Mutating an antibody Fv against an HMA domain

The target is an HMA domain-containing protein from the Terrabacteria group, possibly just one domain of it. The site is an arginine-rich helical face with an adjoining loop and strand.

Target sequence: MTRTYIVEGMKNERAVRRIERALFRIDDISYEINFEQSTVIVFFSKMVDDDKVISAISRAGYRAMRL

Starting Fv: VH: QVQLQQWGAGLLKPSETLSLTCAVYGGSVSKETWSWIRQPPGKGLEWIGEIKKGGSTSYNPSLKSRVTISVDTSKNQFSLKLSSVTAADTAVYYCARVNMSGAITSLDNWGQGTLVTVSS VL: DVVMTQSPLSLPVTPGEPASISCRSSQSLLDIDGYNYLDWYLQKPGQSPQLLIYLASNRFSGVPDRFSGSGSGTDFTLKISRVEAEDVGVYYCMQGIQLPLTFGQGTKVEIK

The predicted pose of the binder on its target:
């Protein structure tokens, strides 16, 4: 199961690292981050709230929308 | 306290695959981020890569696609494979925990190190 | 990659004297959250590296208060107020602001 989020303002490797630190708090997900395409792809086997992912990215300083 | 014990073959021939294992005691391998770092004899430290909570990996571009880091949750271990080794891969290899709590991103617990020698 | 440069590379000391090690990064390590993502590690002879200082100035658990870190942006300093014999080894700075994680070349502290 996957979900893709468009993340505004994620422009370099340090933005990626900020988002990784925030996503660390969410259990049972993996992710791929592509700052050149402004995407975070989340992989999960158990249901994860969109709000949980979006809130984590917001705490890192970035605005995310489910694609 | 988390303790890390590492092992693997210490002598390789060119073109072989380096394979090292790190066992985690006092914690769960599935709940943290884990890293491998190497140090050529008499030289400095080079970060190899990490495996994140949930199984995502990031690798040093300098090692390209030769690196695989994986987790075995049933044994509470994680491992490093480095393919197509040469003499330049001779180093002491360390496993480490990446502390990701709060704002920290630090290597706060290290294995004992394993010398891997690649014959010329 | 962020390049980390240490000086001096060799630092002979007399026990009881202060020591100071410099670390300079090719890019600012001060992030928008207000933290400097700079660590200091000590590798004692024959041992694995151990974390001393994280986020530029915070002592890790169990690290004596004679160790202090300071600096911001691109310039950082580790100070040992009174060097003890057990402090010999190679000191490394490391940046944690982005991958790949990168280390300074190391500063070898030894008793003269």
């Amino acid at each position: 199961m996957t979900r893709t989020y468009i993340v505004e303002g994620m422009k370099n490797e340090r933005a990626v690292r900020r988002i990784e630190r925030a996503l660390f708090r969410i259990d049972d997900i993996s992710y791929e981050i592509n700052f050149e395409q402004s995407t975070v792809i989340v992989f999960f086997s158990k249901m994860v709230d969109d709000d949980k992912v979006i809130s984590a990215i917001s705490r890192a300083g970035y605005r995310a929308m489910r694609l | 306290q988390v303790q890390l014990q590492q092992w693997g073959a210490g002598l390789l021939k060119p073109s072989e695959t380096l394979s090292l294992t790190c066992a985690v005691y006092g914690g769960s391998v599935s709940k943290e981020t884990w890293s491998w770092i190497r140090q050529p004899p008499g030289k400095g430290l080079e970060w190899i890569g990490e495996i994140k909570k949930g199984g995502s990996t990031s690798y040093n571009p300098s090692l390209k696609s030769r690196v695989t880091i994986s987790v075995d949750t049933s044994k509470n271990q994680f491992s490093l494979k480095l393919s197509s080794v040469t003499a330049a891969d001779t180093a002491v290899y360390y496993c480490a925990r990446v502390n990701m709590s709060g704002a920290i991103t630090s290597l706060d617990n290290w294995g004992q190190g394993t010398l891997v020698t690649v014959s010329s | 990659d962020v390049v980390m440069t240490q000086s001096p590379l060799s630092l002979p000391v007399t026990p009881g004297e202060p020591a100071s090690i410099s670390c300079r990064s090719s890019q600012s390590l001060l992030d928008i959250d207000g933290y400097n993502y700079l660590d200091w590690y000590l590798q004692k002879p024959g041992q694995s590296p151990q974390l001393l200082i994280y986020l530029a100035s915070n002592r890790f658990s169990g690290v004596p208060d004679r160790f202090s870190g300071s600096g911001s942006g691109t310039d950082f300093t580790l100070k040992i107020s009174r060097v003890e014999a057990e402090d010999v080894g190679v000191y490394y700075c490391m940046q944690g602001i982005q991958l790949p994680l990168t280390f300074g070349q190391g500063t070898k502290v030894e008793i003269k």

Numbering is sequential along each chain. Binder residues carry VH or VL, and unprefixed residues are the target's. At the start, VL mainly meets Arg14, Arg18 and Arg21, while VH covers Glu20, Phe24, Asp27 and Tyr31; both reach Arg17. All structures and binding effects here are model predictions, not experimental results.

1. VH Thr105Asp/VL Ile32Leu. In the starting Fv, the threonine grazes Arg17 and Arg21, and the isoleucine rests against Arg18. The mutant is predicted to bind better and becomes the incumbent. VH Asp105 forms salt bridges with Arg17 and Arg21, VL Leu32 keeps the Arg18 contact, and the VL Gly96 backbone gains a hydrogen bond to Arg21. Charge pairing is a likely contributor, though neither mutation is tested alone.

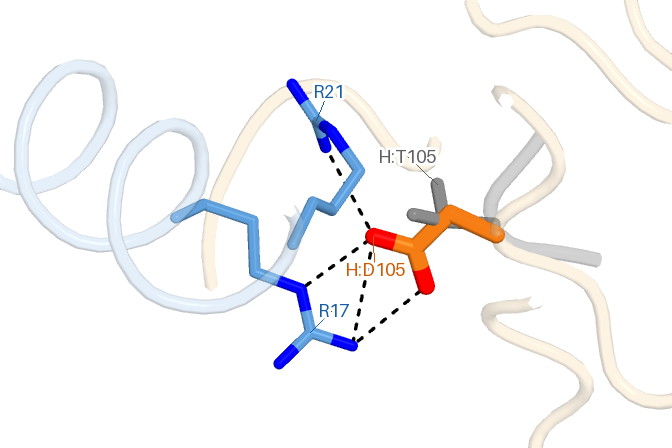
VH Thr105Asp beside Arg17 and Arg21, with the old side chain gray, the new one orange and target residues blue. Here and below, any dashes link polar atoms that lie close in one sampled model; some don't hold up in repeat predictions, and the text doesn't count them.

2. VH Thr33Asn/VL Leu101Tyr. The threonine only brushes Phe24, and the leucine has no stable contact. This pair is also predicted to bind better and is carried forward. VH Asn33 lies against Phe24 and VL Tyr101 hydrogen-bonds to Arg17, so the gain may come from engaging two underused positions.

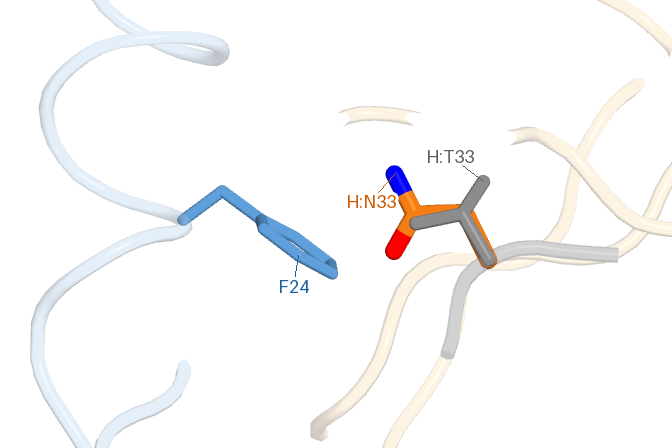
VH Thr33Asn beside Phe24.

3. VH Lys53Ile/VH Ser56Val. The lysine contacts Phe24 and hydrogen-bonds to its backbone; the serine bonds to the Tyr31 backbone. The mutant is predicted to bind far worse than the incumbent. No reliable pose emerges, but neither new side chain can hydrogen-bond, which may release this edge of the site.

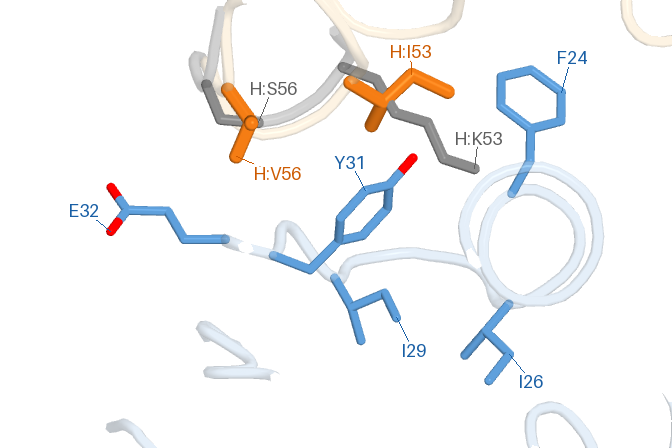
VH Lys53Ile/VH Ser56Val laid onto the incumbent's pose near Phe24, Ile29 and Tyr31.

4. VH Gly54Lys/VL Tyr37Ala. The glycine scarcely reaches Ser30, while the tyrosine leans on Arg21. Predicted binding is much worse, and the complex cannot be placed confidently. Added bulk in CDR-H2, lost support for Arg21, or both could be responsible.

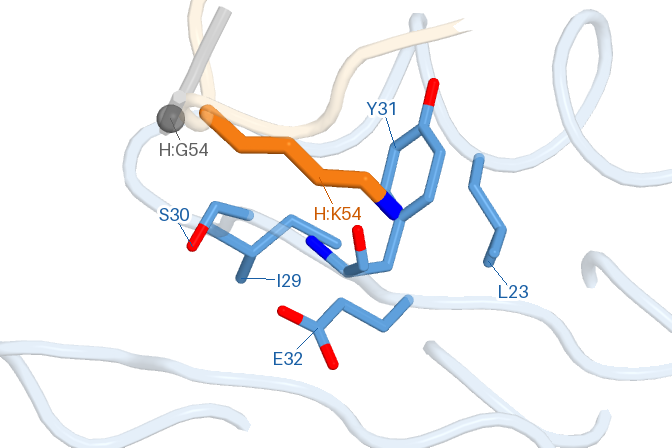
VH Gly54Lys laid onto the incumbent's pose near Ile29, Ser30 and Tyr31.

5. VH Gly54Tyr/VL Leu99Ile. The same glycine changes, now with a leucine that contacts Arg17. The mutant is predicted to bind far worse. VH Tyr54 hydrogen-bonds to Glu20 and lies along Tyr31 to Ile33, while VL Ile99 meets Glu13. However, VH Lys52 and VH Ser56 lose Tyr31, suggesting that the new contacts displace more useful ones.

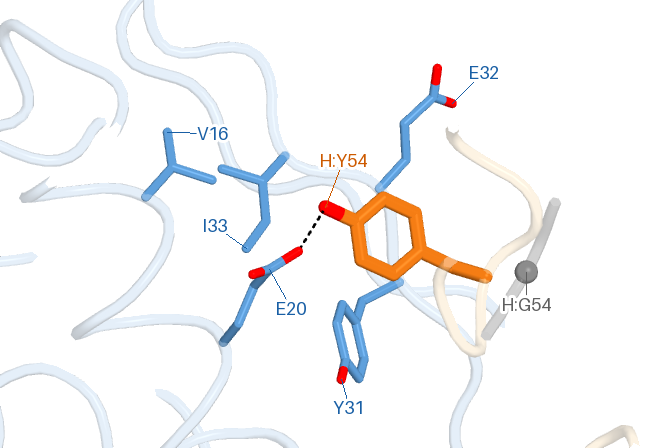
VH Gly54Tyr near Glu20, Tyr31, Glu32 and Ile33, with the incumbent laid onto the new pose.

6. VH Gly54Arg/VL Leu99Met. The residues beside Ser30 and Arg17 change again, and predicted binding falls steeply. VH Arg54 reaches Tyr31 and Phe43, but VL Met99 hardly meets Arg17, and the same two Tyr31 contacts disappear. CDR-H2 may need glycine's small size or flexibility, although every replacement comes with a second mutation.

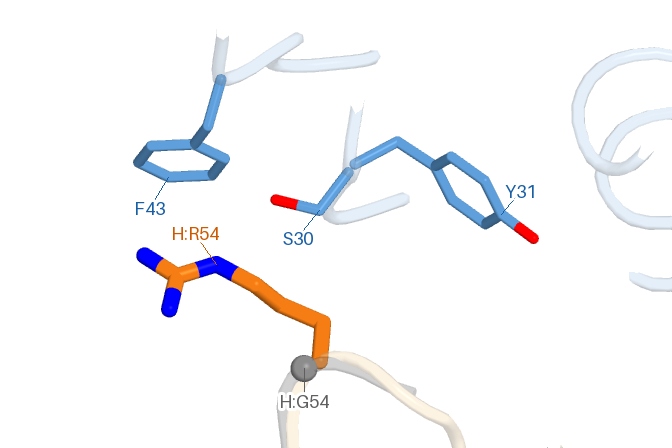
VH Gly54Arg near Ser30, Tyr31 and Phe43, with the incumbent laid onto the new pose.

7. VH Lys52Arg/VH Met100Tyr. The lysine pairs with Glu20 and touches Tyr31; the methionine spans Arg17, Arg21 and Phe24. This mutant is predicted to bind much worse. Both replacements keep those partners, but Arg21 loses its hydrogen bond to VL Gly96 and its packing with VH Asp105. The larger side chains may disturb their neighbors' fit.

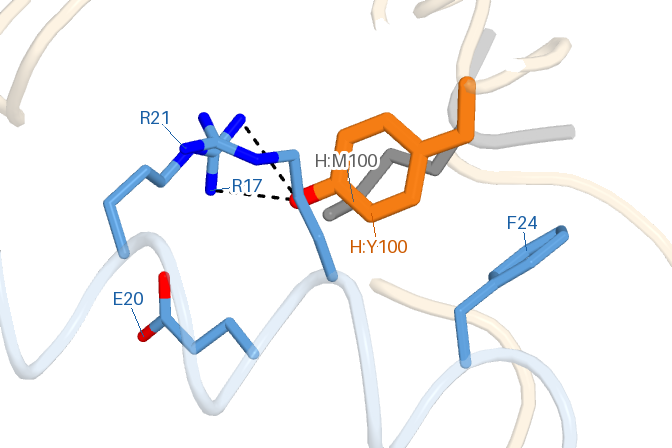
VH Met100Tyr among Arg17, Glu20, Arg21 and Phe24.

8. VH Asp105Trp/VL Asp31Gly. The first aspartate bridges Arg17 and Arg21, the second Arg18 and Arg21. The mutant is predicted to bind far worse and adopts a different pose. VH Trp105 merely skims Arg25, and VL Gly31 skims Arg59. Removing both carboxylates probably leaves the helix poorly anchored.

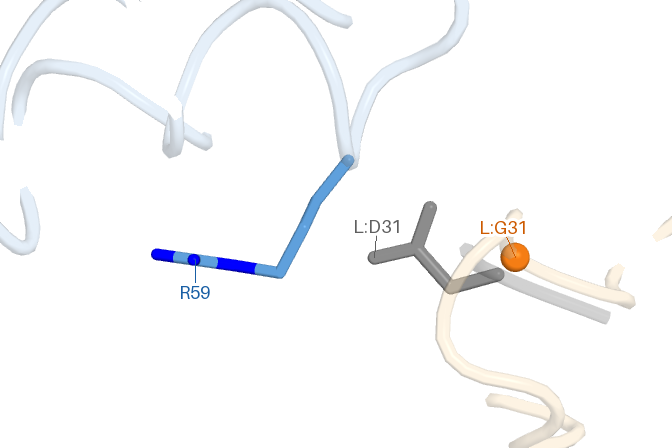
VL Asp31Gly near Arg59, with the incumbent laid onto the new pose.

9. VH Ser56Tyr/VL Asp31Phe. The serine bonds to the Tyr31 backbone, and the aspartate pairs with Arg18 and Arg21. Binding is predicted to be much worse, with no dependable pose. Bulky rings seem poor substitutes for these short polar side chains.

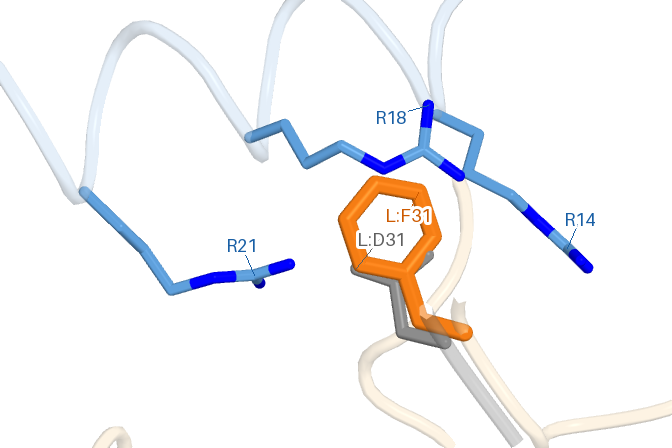
VL Asp31Phe laid onto the incumbent's pose near Arg14, Arg18 and Arg21.

10. VH Gly102Asp/VL Ser28Tyr. The glycine has no lasting contact, while the serine's backbone hydrogen-bonds to Arg14. The pair is predicted to bind far worse. VH Asp102 gains a salt bridge to Arg25, but VL Tyr28 leaves Arg14, and VH Lys52 and VH Ser56 release Tyr31. Losses at both ends of the site apparently outweigh the added charge pair.

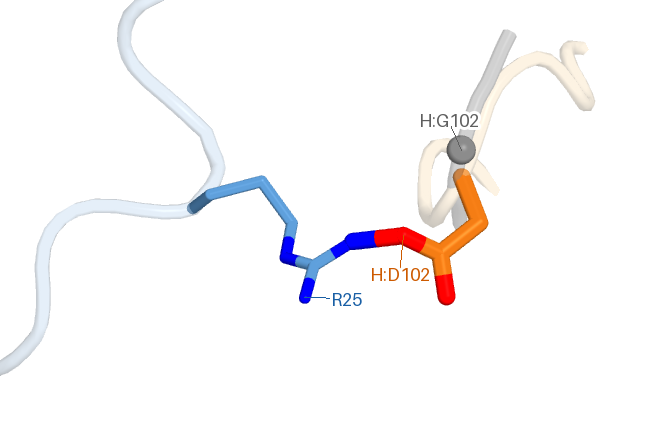
VH Gly102Asp beside Arg25.

11. VH Ala103Phe/VL Tyr37Phe. The alanine grazes Arg21, and the tyrosine rests on it. The mutant is predicted to bind about as well, so the incumbent stays. VH Phe103 only brushes Arg25, while VL Phe37 still supports Arg21, suggesting that the ring matters more than its hydroxyl. VL Asp31 loses its Arg21 salt bridge as VL Asp33 gains one to Arg18.

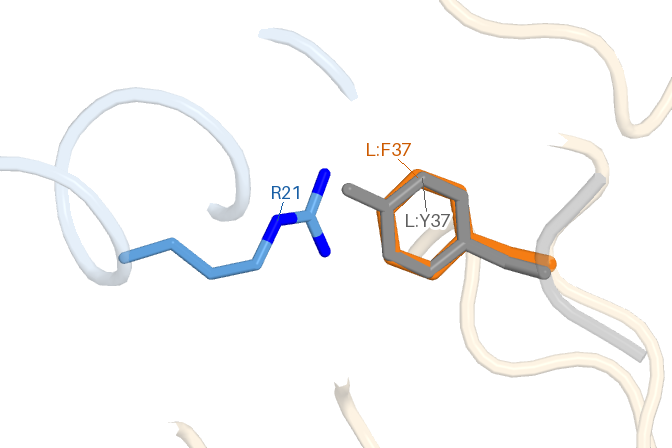
VL Tyr37Phe beside Arg21.

12. VH Asn99Asp/VL Tyr35Asn. Neither original residue contacts the target steadily. Predicted to bind better, this mutant becomes the incumbent. The replacements also lack steady contacts, though VH Ile104 takes over packing against Arg21 from VH Asp105. The contacts do not clearly explain the gain; extra negative charge near a basic helix is one possibility.

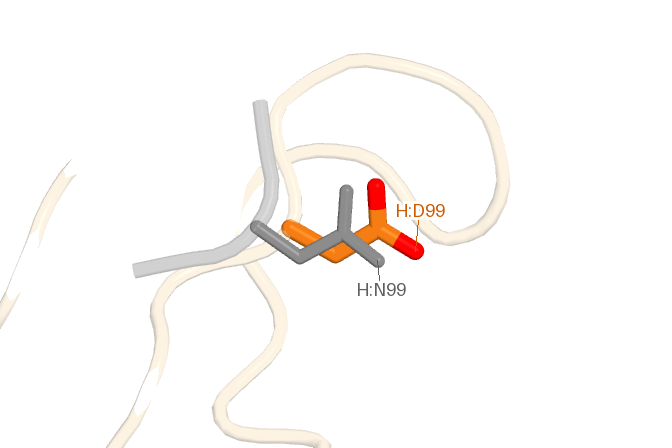
VH Asn99Asp, with no target residue close enough to draw.

13. VH Asp105Thr/VL Tyr37Leu. The aspartate pairs with Arg17 and Arg21, and the tyrosine flanks Arg21. The mutant is predicted to bind far worse, and its pose is uncertain. Arg21 would lose both a counter-charge and an aromatic neighbor, a plausible cause.

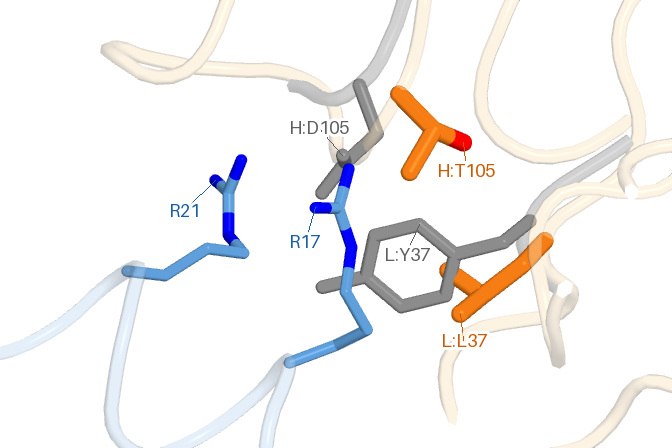
VH Asp105Thr/VL Tyr37Leu near Arg17 and Arg21.

14. VH Asn33Val/VH Asp105Thr. The asparagine touches Phe24, and the aspartate holds Arg17 and Arg21. Predicted binding is much worse. VH Val33 keeps Phe24, but VH Thr105 only rests against Arg21, which also loses its bonds to the VL Gly96 and VL Ile97 backbones. The missing salt bridges are a likely cause, though valine may contribute.

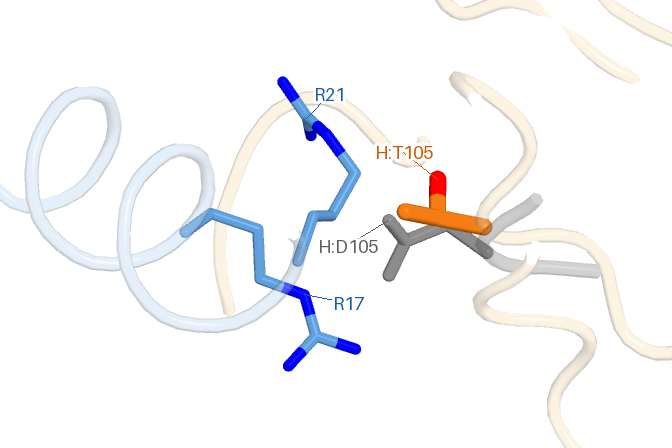
VH Asp105Thr beside Arg17 and Arg21.

15. VH Asn33Gln/VH Asp105Phe. The same partners of Phe24, Arg17 and Arg21 are replaced with larger residues. This mutant is predicted to bind far worse. VH Gln33 makes only glancing contacts, VH Phe105 lies on Arg17, and VH Met100 loses both arginines. Aromatic packing seems unable to replace the charge.

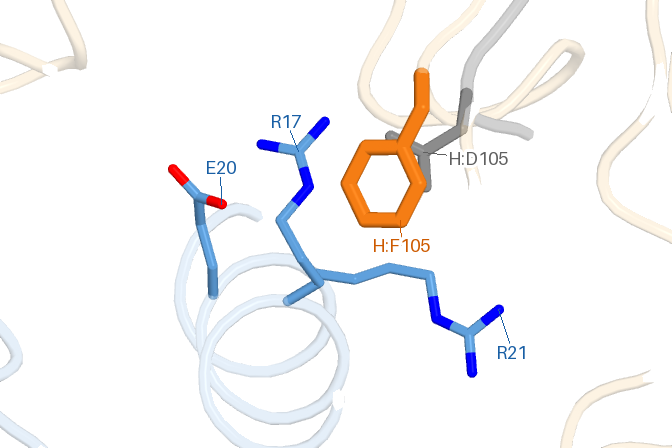
VH Asp105Phe near Arg17, Glu20 and Arg21.

16. VH Asn33Lys/VH Lys52Arg. The asparagine contacts Phe24, while the original lysine meets Glu20 and Tyr31 close to Arg17. The mutant is predicted to bind much worse. Both new residues pair with Glu20, but VH Lys33 leaves Phe24 and sits near Arg17, and VH Lys53 loses its Asp27 salt bridge. Repulsion and crowding around Glu20 may be responsible.

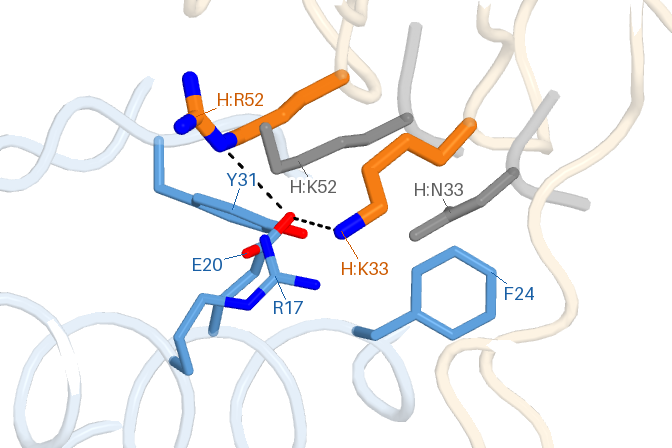
VH Asn33Lys/VH Lys52Arg among Arg17, Glu20, Phe24 and Tyr31.

The best design is mutant 12, carrying VH Thr33Asn/VH Asn99Asp/VH Thr105Asp and VL Ile32Leu/VL Tyr35Asn/VL Leu101Tyr. It is predicted to bind far better than the start, with a confidently modelled interface.

Final Fv: VH: QVQLQQWGAGLLKPSETLSLTCAVYGGSVSKENWSWIRQPPGKGLEWIGEIKKGGSTSYNPSLKSRVTISVDTSKNQFSLKLSSVTAADTAVYYCARVDMSGAIDSLDNWGQGTLVTVSS VL: DVVMTQSPLSLPVTPGEPASISCRSSQSLLDLDGNNYLDWYLQKPGQSPQLLIYLASNRFSGVPDRFSGSGSGTDFTLKISRVEAEDVGVYYCMQGIQLPYTFGQGTKVEIK

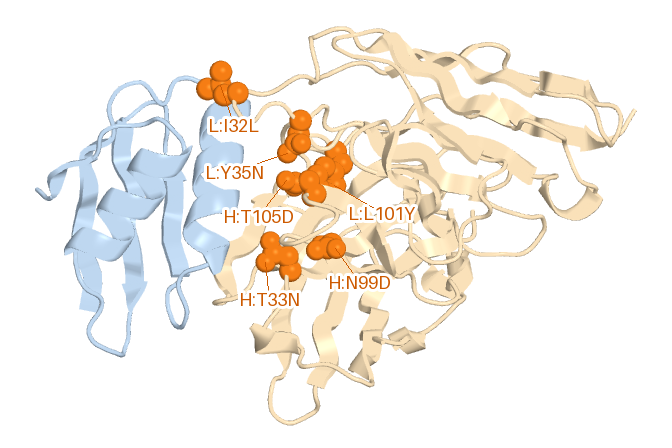
The final complex, with the target pale blue, the binder pale orange and side chains that differ from the start as orange spheres.

The predictions favor short acidic side chains facing the helix: VH Asp105 for Arg17 and Arg21, and VL Asp31 for Arg18. Around them, they favor flexible VH Met100, aliphatic VL Leu32 and VL Leu99, an aromatic ring at VL 37, and a hydrogen-bonding tyrosine at VL 101. Toward the loop and strand, the preferred arrangement has compact VH Asn33 on Phe24, lysines at VH 52 and VH 53 for Glu20 and Asp27, and small polar VH Ser56 on the Tyr31 backbone.

Because mutations come in pairs, these preferences are inferences. The predictions disfavor removing the anchoring carboxylates, putting a large residue at VH 54, adding positive charge near Arg17, and gaining peripheral contacts at the expense of those to Tyr31 and Arg14.